The binder, a nanobody, covered a loop-rich surface of a DUF1499 domain-containing protein from Anaeromicrobium. The patch also took in a short stretch of strand and was mostly polar and charged, with little nonpolar surface. All structures and binding outcomes below were computed, and experiments might show something different.

Target sequence: MKTGWIGLGAITVYTYSKNNSIPNNLGVHEGRLAKLPYARKGVSTQTNNFEKQIEPMKFKGSLEKSKERIKKIINRYSNSKIIKEEKNYLHVVFESSKMKFKDDVEFYFNEEKKIIDCRSVARVGYYDFKVNRKRYAKIREEYR

Starting binder sequence: EVQLVESGGGLVQAGGSLRLSCVASGIITDGNIMAWYRQPPGNERDWVATIFRDGTDYADSVKGRFTVSRDNAKNTLYLQMNSLEPEDTATYYCWDHITDIWGQGTLVTVSS

Here is the predicted structure of the unmutated complex.
Amino acid sequence: MKTGWIGLGAITVYTYSKNNSIPNNLGVHEGRLAKLPYARKGVSTQTNNFEKQIEPMKFKGSLEKSKERIKKIINRYSNSKIIKEEKNYLHVVFESSKMKFKDDVEFYFNEEKKIIDCRSVARVGYYDFKVNRKRYAKIREEYR
Amino acid sequence: EVQLVESGGGLVQAGGSLRLSCVASGIITDGNIMAWYRQPPGNERDWVATIFRDGTDYADSVKGRFTVSRDNAKNTLYLQMNSLEPEDTATYYCWDHITDIWGQGTLVTVSS
Repeated sequence: MKTGWIGLGAITVYTYSKNNSIPNNLGVHEGRLAKLPYARKGVSTQTNNFEKQIEPMKFKGSLEKSKERIKKIINRYSNSKIIKEEKNYLHVVFESSKMKFKDDVEFYFNEEKKIIDCRSVARVGYYDFKVNRKRYAKIREEYR
Repeated sequence: EVQLVESGGGLVQAGGSLRLSCVASGIITDGNIMAWYRQPPGNERDWVATIFRDGTDYADSVKGRFTVSRDNAKNTLYLQMNSLEPEDTATYYCWDHITDIWGQGTLVTVSS
């Protein structure tokens, strides 16, 4: 049983470590959020994969007013935490109730195009049961 | 190389119509989020219309007068502009959201 136990333990430690580490590819680079992983665990306004594509939101007035509107909506979610805020960027972590799995949600406020891009991805697992898509749909509806 | 090329601009009298085209090459645009912007003389570039996979959206100033559409077989985005007003005078640009590429623009002049 040593090989089986060591293998299972290593997988568990790997999953725990990845879930508790901020991915190194977050942020805005030349107007772009990171590409989505191959797994069916995320959505993006900037992907050409139609199954994972979501619609960007438009500014409501200024960049600052639009960002404050998003933050107000996010603050209604008890399982959310704003990790990083910059003039044109928000990084929010959502955490599931039972297994404490984390999703990274990023908003990029593009002042030139007056649009809000978004990327929403589970840190671990192969499939997120459309949680990232459903959460974005709710946020977008409230943002209207 | 990805390129967007706008055409169909010109001089038109107020109340008239024009149809702009944006032909994409180097990328297949079927289902992409694409948009039209315009830059009036001496002003900043403003959003006009966006097309999504399953919908469209318009600036308030053009709603009911402008229609964005696409022909996936021709890899072309269109802007049908009706009931044109002098305030619609601008250079019109096509934009692809995925690649963040702009066309070179096509000038529309609406005379009173």

Residues are numbered sequentially along each chain, not by an antibody scheme. At the start, the binder's Tyr37, Trp95, Asp100 and Trp102 gathered around target Lys113, while its His97 hydrogen-bonded to target Asp117. Binder Ile33 in CDR1 lay against target Gln53 and Pro56, and CDR2 faced target Phe50, Glu55 and Lys58.

## Trial 1: CDR1 and CDR2

Under I33V/F52D/D54Q, the predicted affinity hardly moved, and the starting design remained the running best. Val33 kept target Pro56 but lost Gln53. Asp52, replacing a ring that had rested on target Glu55, formed salt bridges with target Lys58 and Arg140, and Gln54 hydrogen-bonded to target Arg140 and Arg144. Binder Arg53 also gained polar contacts. The gains may have been offset by Asp52 sitting near the like-charged Glu55 and by binder Asp57 losing its bridge to Lys58.

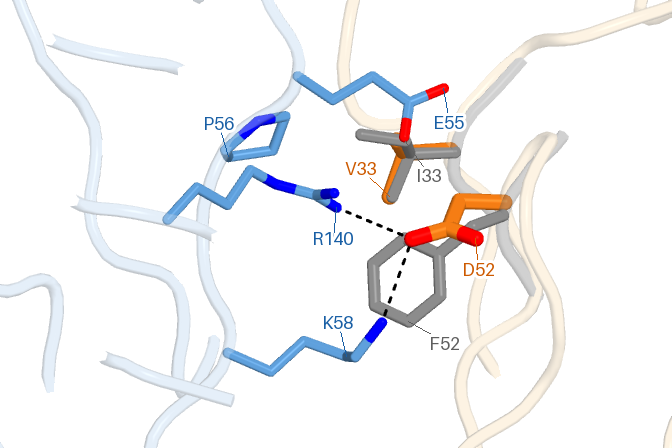
F52D and I33V (old side chains gray, new orange) with target Glu55, Pro56, Lys58 and Arg140 (blue), the old binder laid onto the new pose. Here and below, any dashes link polar atoms that lie close in one sampled model; only those that persist from model to model count as bonds in the text.

## Trial 2: CDR1 and CDR3

With D30S/H97R/D100N in place, the binder was predicted to underperform the running best, and it could not be placed reliably on the target. His97 had hydrogen-bonded to the target's Thr45 backbone and Asp117, and Asp100 had paired with target Lys113. Arginine may have been too long for the first site, and asparagine lacked the charge for the second.

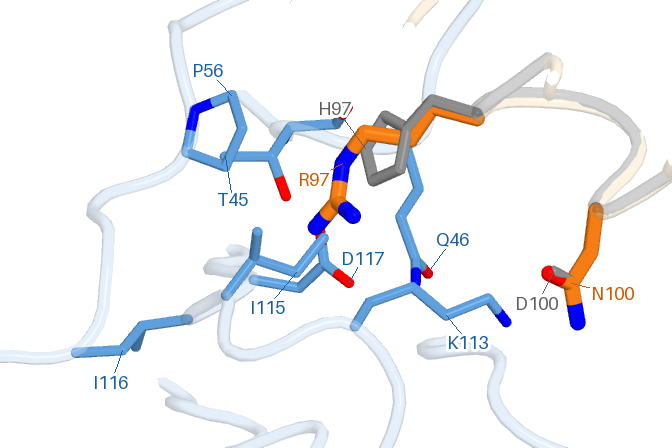
H97R and D100N laid onto the earlier pose, near target Thr45, Lys113 and Asp117.

## Trial 3: CDR1 and CDR2

D30S/I33L/R53G made modelled binding little different and was not kept. Asp30 had grazed target Phe50 and Arg53 had leaned on it, whereas their replacements made no lasting contact. Leu33 still reached target Pro56, though not Gln53. This suggested that contact with Phe50 contributed little.

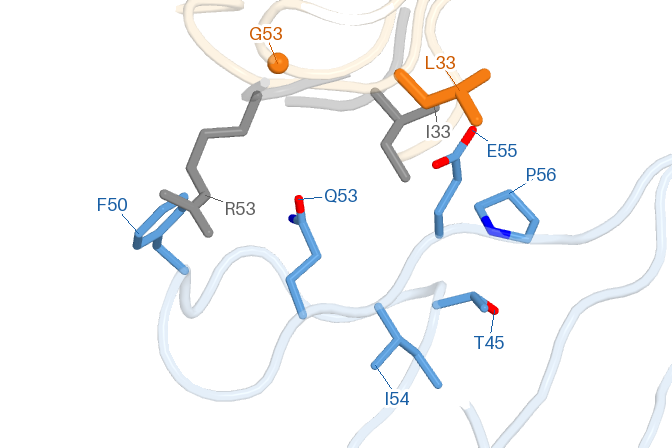
I33L and R53G beside target Phe50, Gln53 and Pro56.

## Trial 4: CDR3

Adding W95T to the binder was expected to make binding weaker. The tryptophan had covered target Lys113 and Ile115, and the variant had no dependable pose. Threonine was probably too small to replace a broad ring lying across the lysine's hydrocarbon stem and the nonpolar isoleucine.

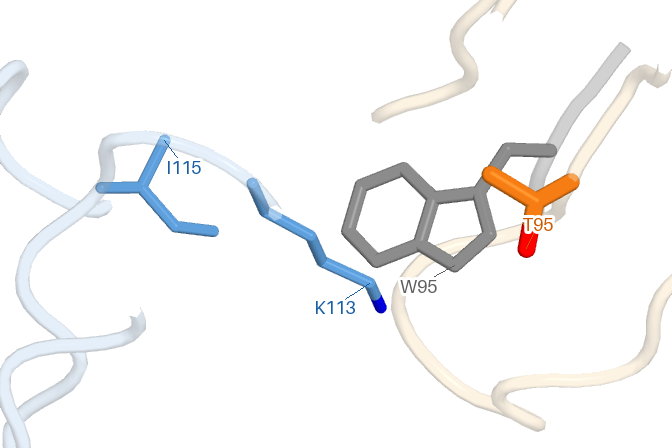
W95T beside target Lys113 and Ile115.

## Trial 5: all three CDRs

Under G31W/F52W/D100I, the computed affinity moved downward, and the binder's placement became uncertain. Gly31 had only brushed target Phe50 and Gln53, and Phe52 had rested on target Glu55, so tryptophans there may have crowded the loop. Isoleucine at binder position 100 also could not keep the salt bridge to target Lys113.

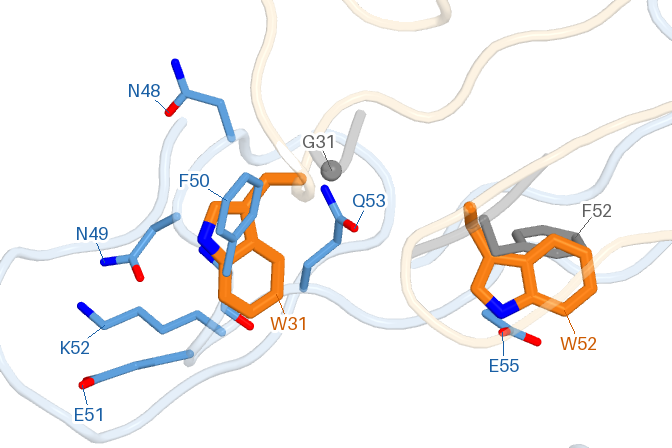
F52W and G31W laid onto the earlier pose, near target Phe50, Gln53 and Glu55.

## Trial 6: CDR2

With F52D/R53T/T56V in place, the binder outperformed the running best in the prediction, and all three swaps were carried forward. The pose shifted. Asp52 bridged to target Lys58 and Arg140, despite lying near Glu55. Where Arg53 had touched target Phe50, Thr53 hydrogen-bonded to Glu55 through both backbone and side chain. Val56 just reached Lys58.

Binder Asp54 also gained a bridge to target Arg140, while binder Tyr37 lost target Lys113 and binder Trp95 lost target Ile115. A more acidic CDR2 plausibly suited the basic residues opposite, although no single swap could be credited.

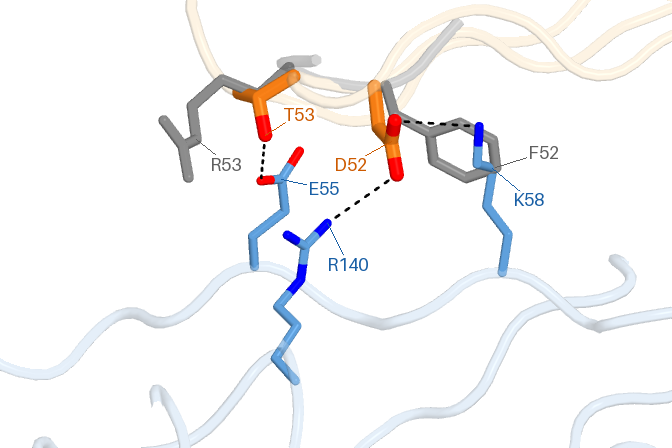
F52D and R53T with target Glu55, Lys58 and Arg140, the old binder laid onto the new pose.

## Trial 7: CDR2 and CDR3

D54N/I98L/D100E made predicted binding much weaker, leaving no trustworthy pose. Asn54 lacked the charge that had paired with target Arg140 and Arg144. Leu98 reshaped a side chain that had lain on target Gln53, and Glu100 lengthened the acid bridging to target Lys113. Each swap was chemically modest, and their effects could not be separated.

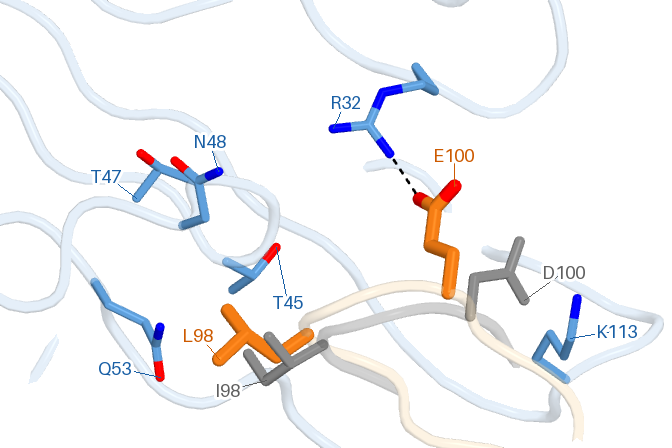
I98L and D100E near target Thr47, Asn48, Gln53 and Lys113.

## Trial 8: CDR2

Adding T50Q was expected to make binding far weaker. Thr50 had sat against target Lys58, which the binder's Asp52 also engaged. No reliable complex emerged, but the longer glutamine may have intruded on the space the lysine needed for that salt bridge.

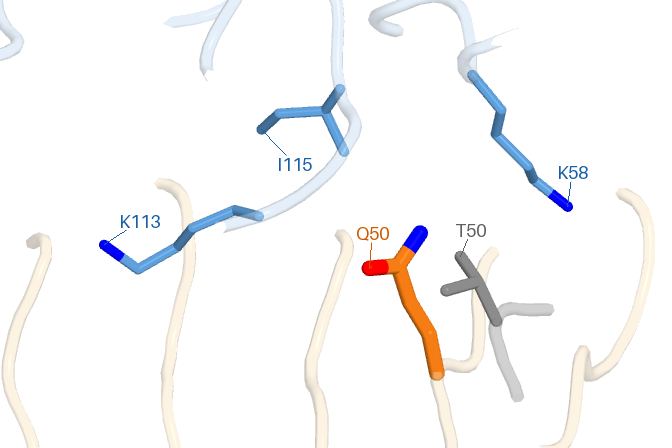
T50Q with target Lys58, Lys113 and Ile115.

## Trial 9: CDR2

Under D52E/D54A/G55D, the modelled affinity fell sharply, and the pose was unresolved. Glu52 lengthened the acid serving target Lys58 and Arg140, while Ala54 could not pair with target Arg140 or Arg144. Gly55 had made a backbone hydrogen bond to Lys58, and giving it a side chain may have distorted the loop.

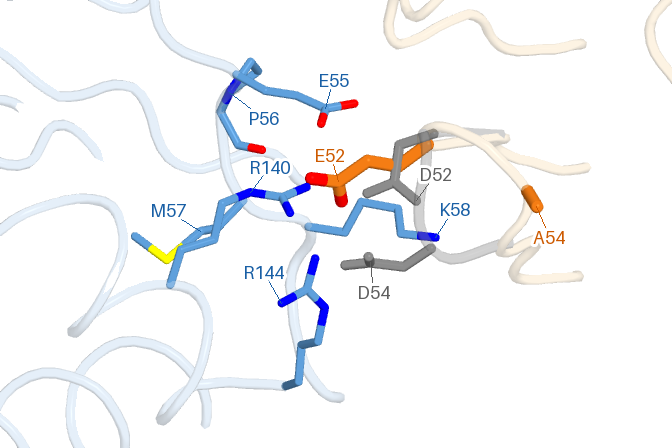
D52E and D54A laid onto the earlier pose, near target Lys58, Arg140 and Arg144.

## Trial 10: all three CDRs

With D30S/D54Q/I98L in place, the binder was predicted to outperform the running best and replaced it. Position 30 stayed clear of the target. Gln54 traded salt bridges for packing against target Arg140 and Arg144, plus a hydrogen bond to Arg140. Ile98 had rested on target Gln53, whereas Leu98 only skimmed that area.

Elsewhere, binder Tyr37 regained target Lys113, and binder Trp95 regained target Ile115. This recovery may have outweighed the lost charge pairs, but which swap brought it about was unclear.

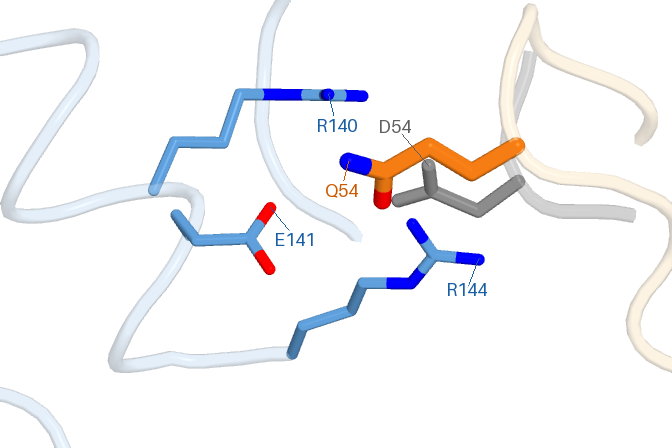
D54Q beside target Arg140, Glu141 and Arg144.

## Trial 11: all three CDRs

G31R/G55L/D100E made computed binding much weaker, with no credible placement. The binder's Gly31 had lightly touched target Glu55, and its Gly55 backbone had bonded to target Lys58, so bulky replacements may not have fitted. Glu100 kept the charge facing target Lys113 but altered its reach. As in trial 7, that swap was not isolated.

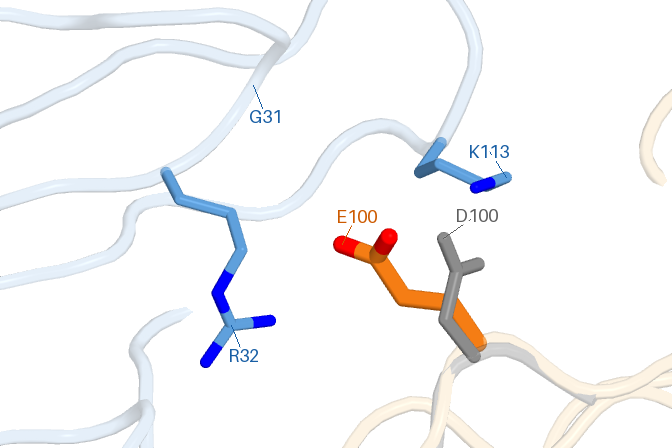
D100E laid onto the earlier pose, near target Arg32 and Lys113.

## Trial 12: CDR1 and CDR2

Adding I33L/D52F/Q54G was expected to weaken binding greatly, and the variant found no clear pose. Phe52 removed the acid bridging target Lys58 and Arg140, and Gly54 removed the side chain lying along target Arg140 and Arg144. These seemed likelier causes than Leu33 near target Pro56, since leucine had been tolerated in trial 3, albeit before the pose shifted.

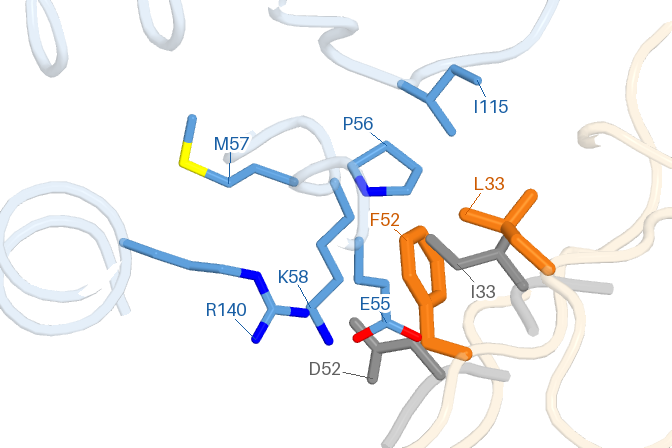
D52F and I33L with target Pro56, Lys58, Ile115 and Arg140.

## Trial 13: CDR1 and CDR2

Under I33V/V56F/D57Y, the predicted affinity moved downward. Val33 kept target Glu55 and Pro56 but not Ile115, and Phe56 made no stable contact. Tyr57 still lay against target Lys58, without the aspartate's salt bridge. The binder's Asp52 packing and Gly55 hydrogen bond to that lysine also disappeared, so a looser hold on Lys58 was a plausible cause.

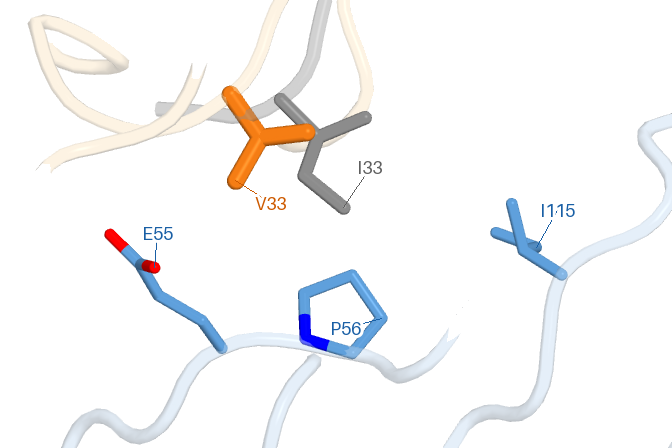
I33V beside target Glu55, Pro56 and Ile115.

## Trial 14: all three CDRs

With I33F/V56Q/W95E in place, the modelled binder fell far short of the running best and could not be positioned with confidence. Phe33 added bulk where isoleucine had met target Glu55, Pro56 and Ile115, and Gln56 replaced a valine at the fringe of target Lys58. Glu95 might have paired with target Lys113, but it gave up the ring that trial 4 had suggested was important.

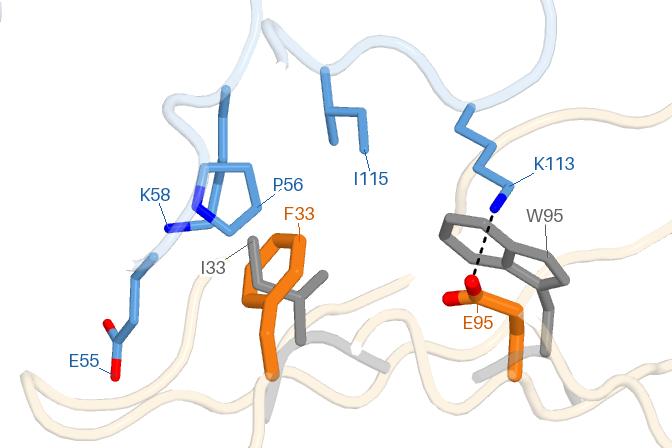
I33F and W95E near target Pro56, Lys113 and Ile115.

## Trial 15: CDR2 and CDR3

D52E/T53P/L98V made predicted binding far weaker, and no convincing pose remained. Proline had neither the hydroxyl nor the backbone NH of Thr53, which had hydrogen-bonded to target Glu55. Glu52 may have overshot the position between target Lys58 and Arg140. Leu98 had made only glancing contacts, so it had less to lose.

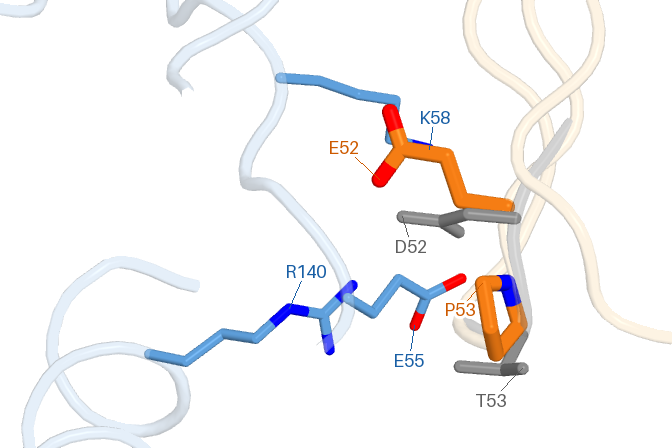
D52E and T53P laid onto the earlier pose, with target Glu55, Lys58 and Arg140.

## Trial 16: CDR2

Adding V56Y was expected to make binding much weaker, and it left the pose in doubt. Val56 had scarcely touched target Lys58, so the contacts did not explain a loss this large. An aromatic ring may have disturbed the shape of CDR2, which would also fit the result with phenylalanine in trial 13.

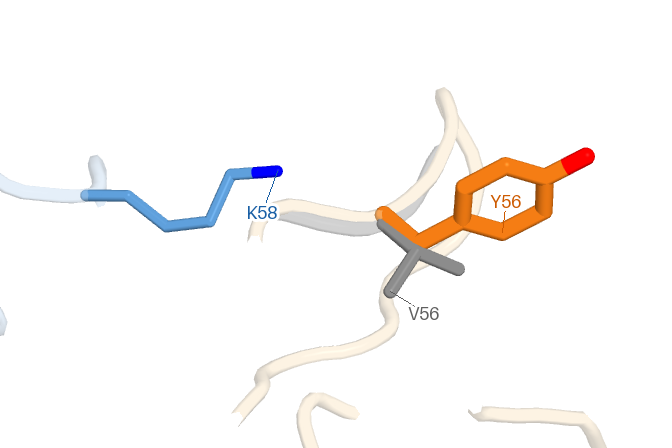
V56Y beside target Lys58.

## Trial 17: all three CDRs

Under I33W/D57N/L98N, the computed affinity dropped steeply, without a well-defined complex. Tryptophan may have been too large for the space by target Glu55, Pro56 and Ile115. Asn57 removed a charge paired with target Lys58, and Asn98 made a marginal contact polar. Any of these could have contributed.

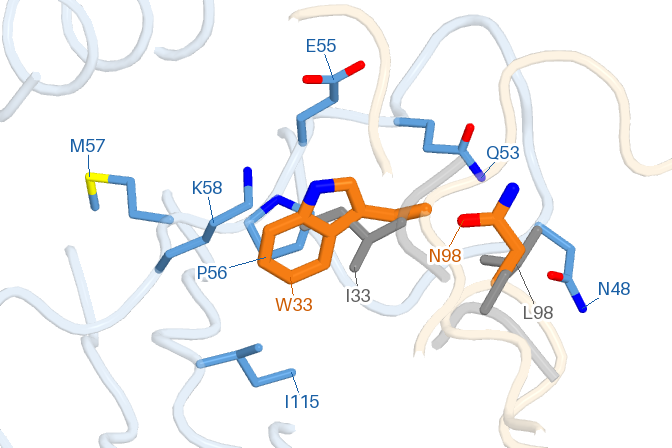
I33W and L98N near target Asn48, Gln53, Pro56 and Ile115.

## Trial 18: CDR1

With I33V alone in place, the binder was predicted to outperform the running best by a wide margin, and the swap was kept. Valine, one carbon smaller, still packed against target Glu55 and Pro56 but no longer reached Ile115. That lost contact did not explain the gain, though a smaller residue may have let its neighbors seat better. The result also pointed to V56F, D57Y or both as the source of the decline in trial 13.

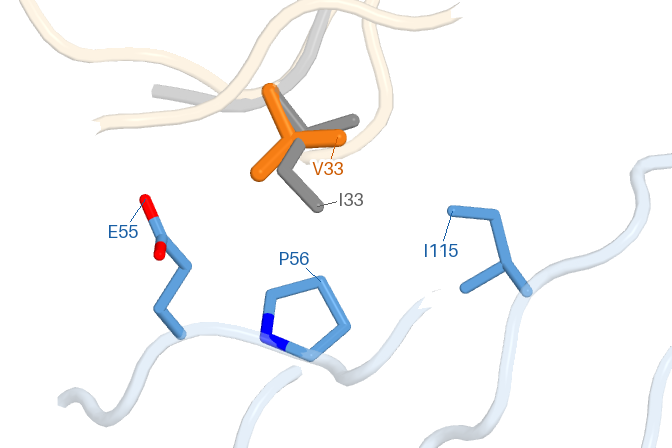
I33V with target Glu55, Pro56 and Ile115.

## The resulting design

The best design overall came from trial 18 and carried D30S/I33V/F52D/R53T/D54Q/T56V/I98L. It was predicted to bind far better than the starting design, and its interface was modelled with confidence.

Final binder sequence: EVQLVESGGGLVQAGGSLRLSCVASGIITSGNVMAWYRQPPGNERDWVATIDTQGVDYADSVKGRFTVSRDNAKNTLYLQMNSLEPEDTATYYCWDHLTDIWGQGTLVTVSS

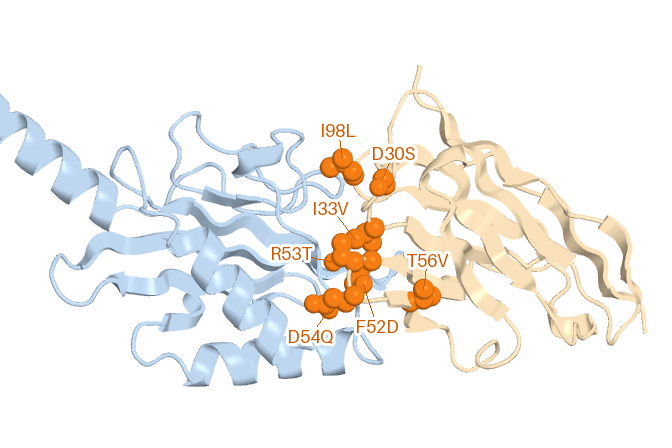
The whole final complex, with the target pale blue, the binder pale orange and the side chains that differ from the start as orange spheres.

## What this target wanted

The predictions favored a compact CDR2 built around target Lys58. Short acids at binder positions 52 and 57 paired with that lysine, with Asp52 also reaching target Arg140 and the small Thr50 packing alongside. Binder Thr53 supplied hydrogen bonds to target Glu55, and a neutral Gln54 sufficed against target Arg140 and Arg144.

A second anchor formed around target Lys113, held by the binder's aromatic Tyr37, Trp95 and Trp102 and its acidic Asp100, with binder His97 bonding to target Asp117. Over target Pro56, the predictions clearly preferred valine to isoleucine at binder position 33.

Single swaps argued against threonine at binder position 95, glutamine at 50 and tyrosine at 56. Less certainly, because they came in combinations, the predictions also disfavored large rings at 33, glutamate at 52 or 100, loss of the charge at 57, and replacement of Gly55 or His97.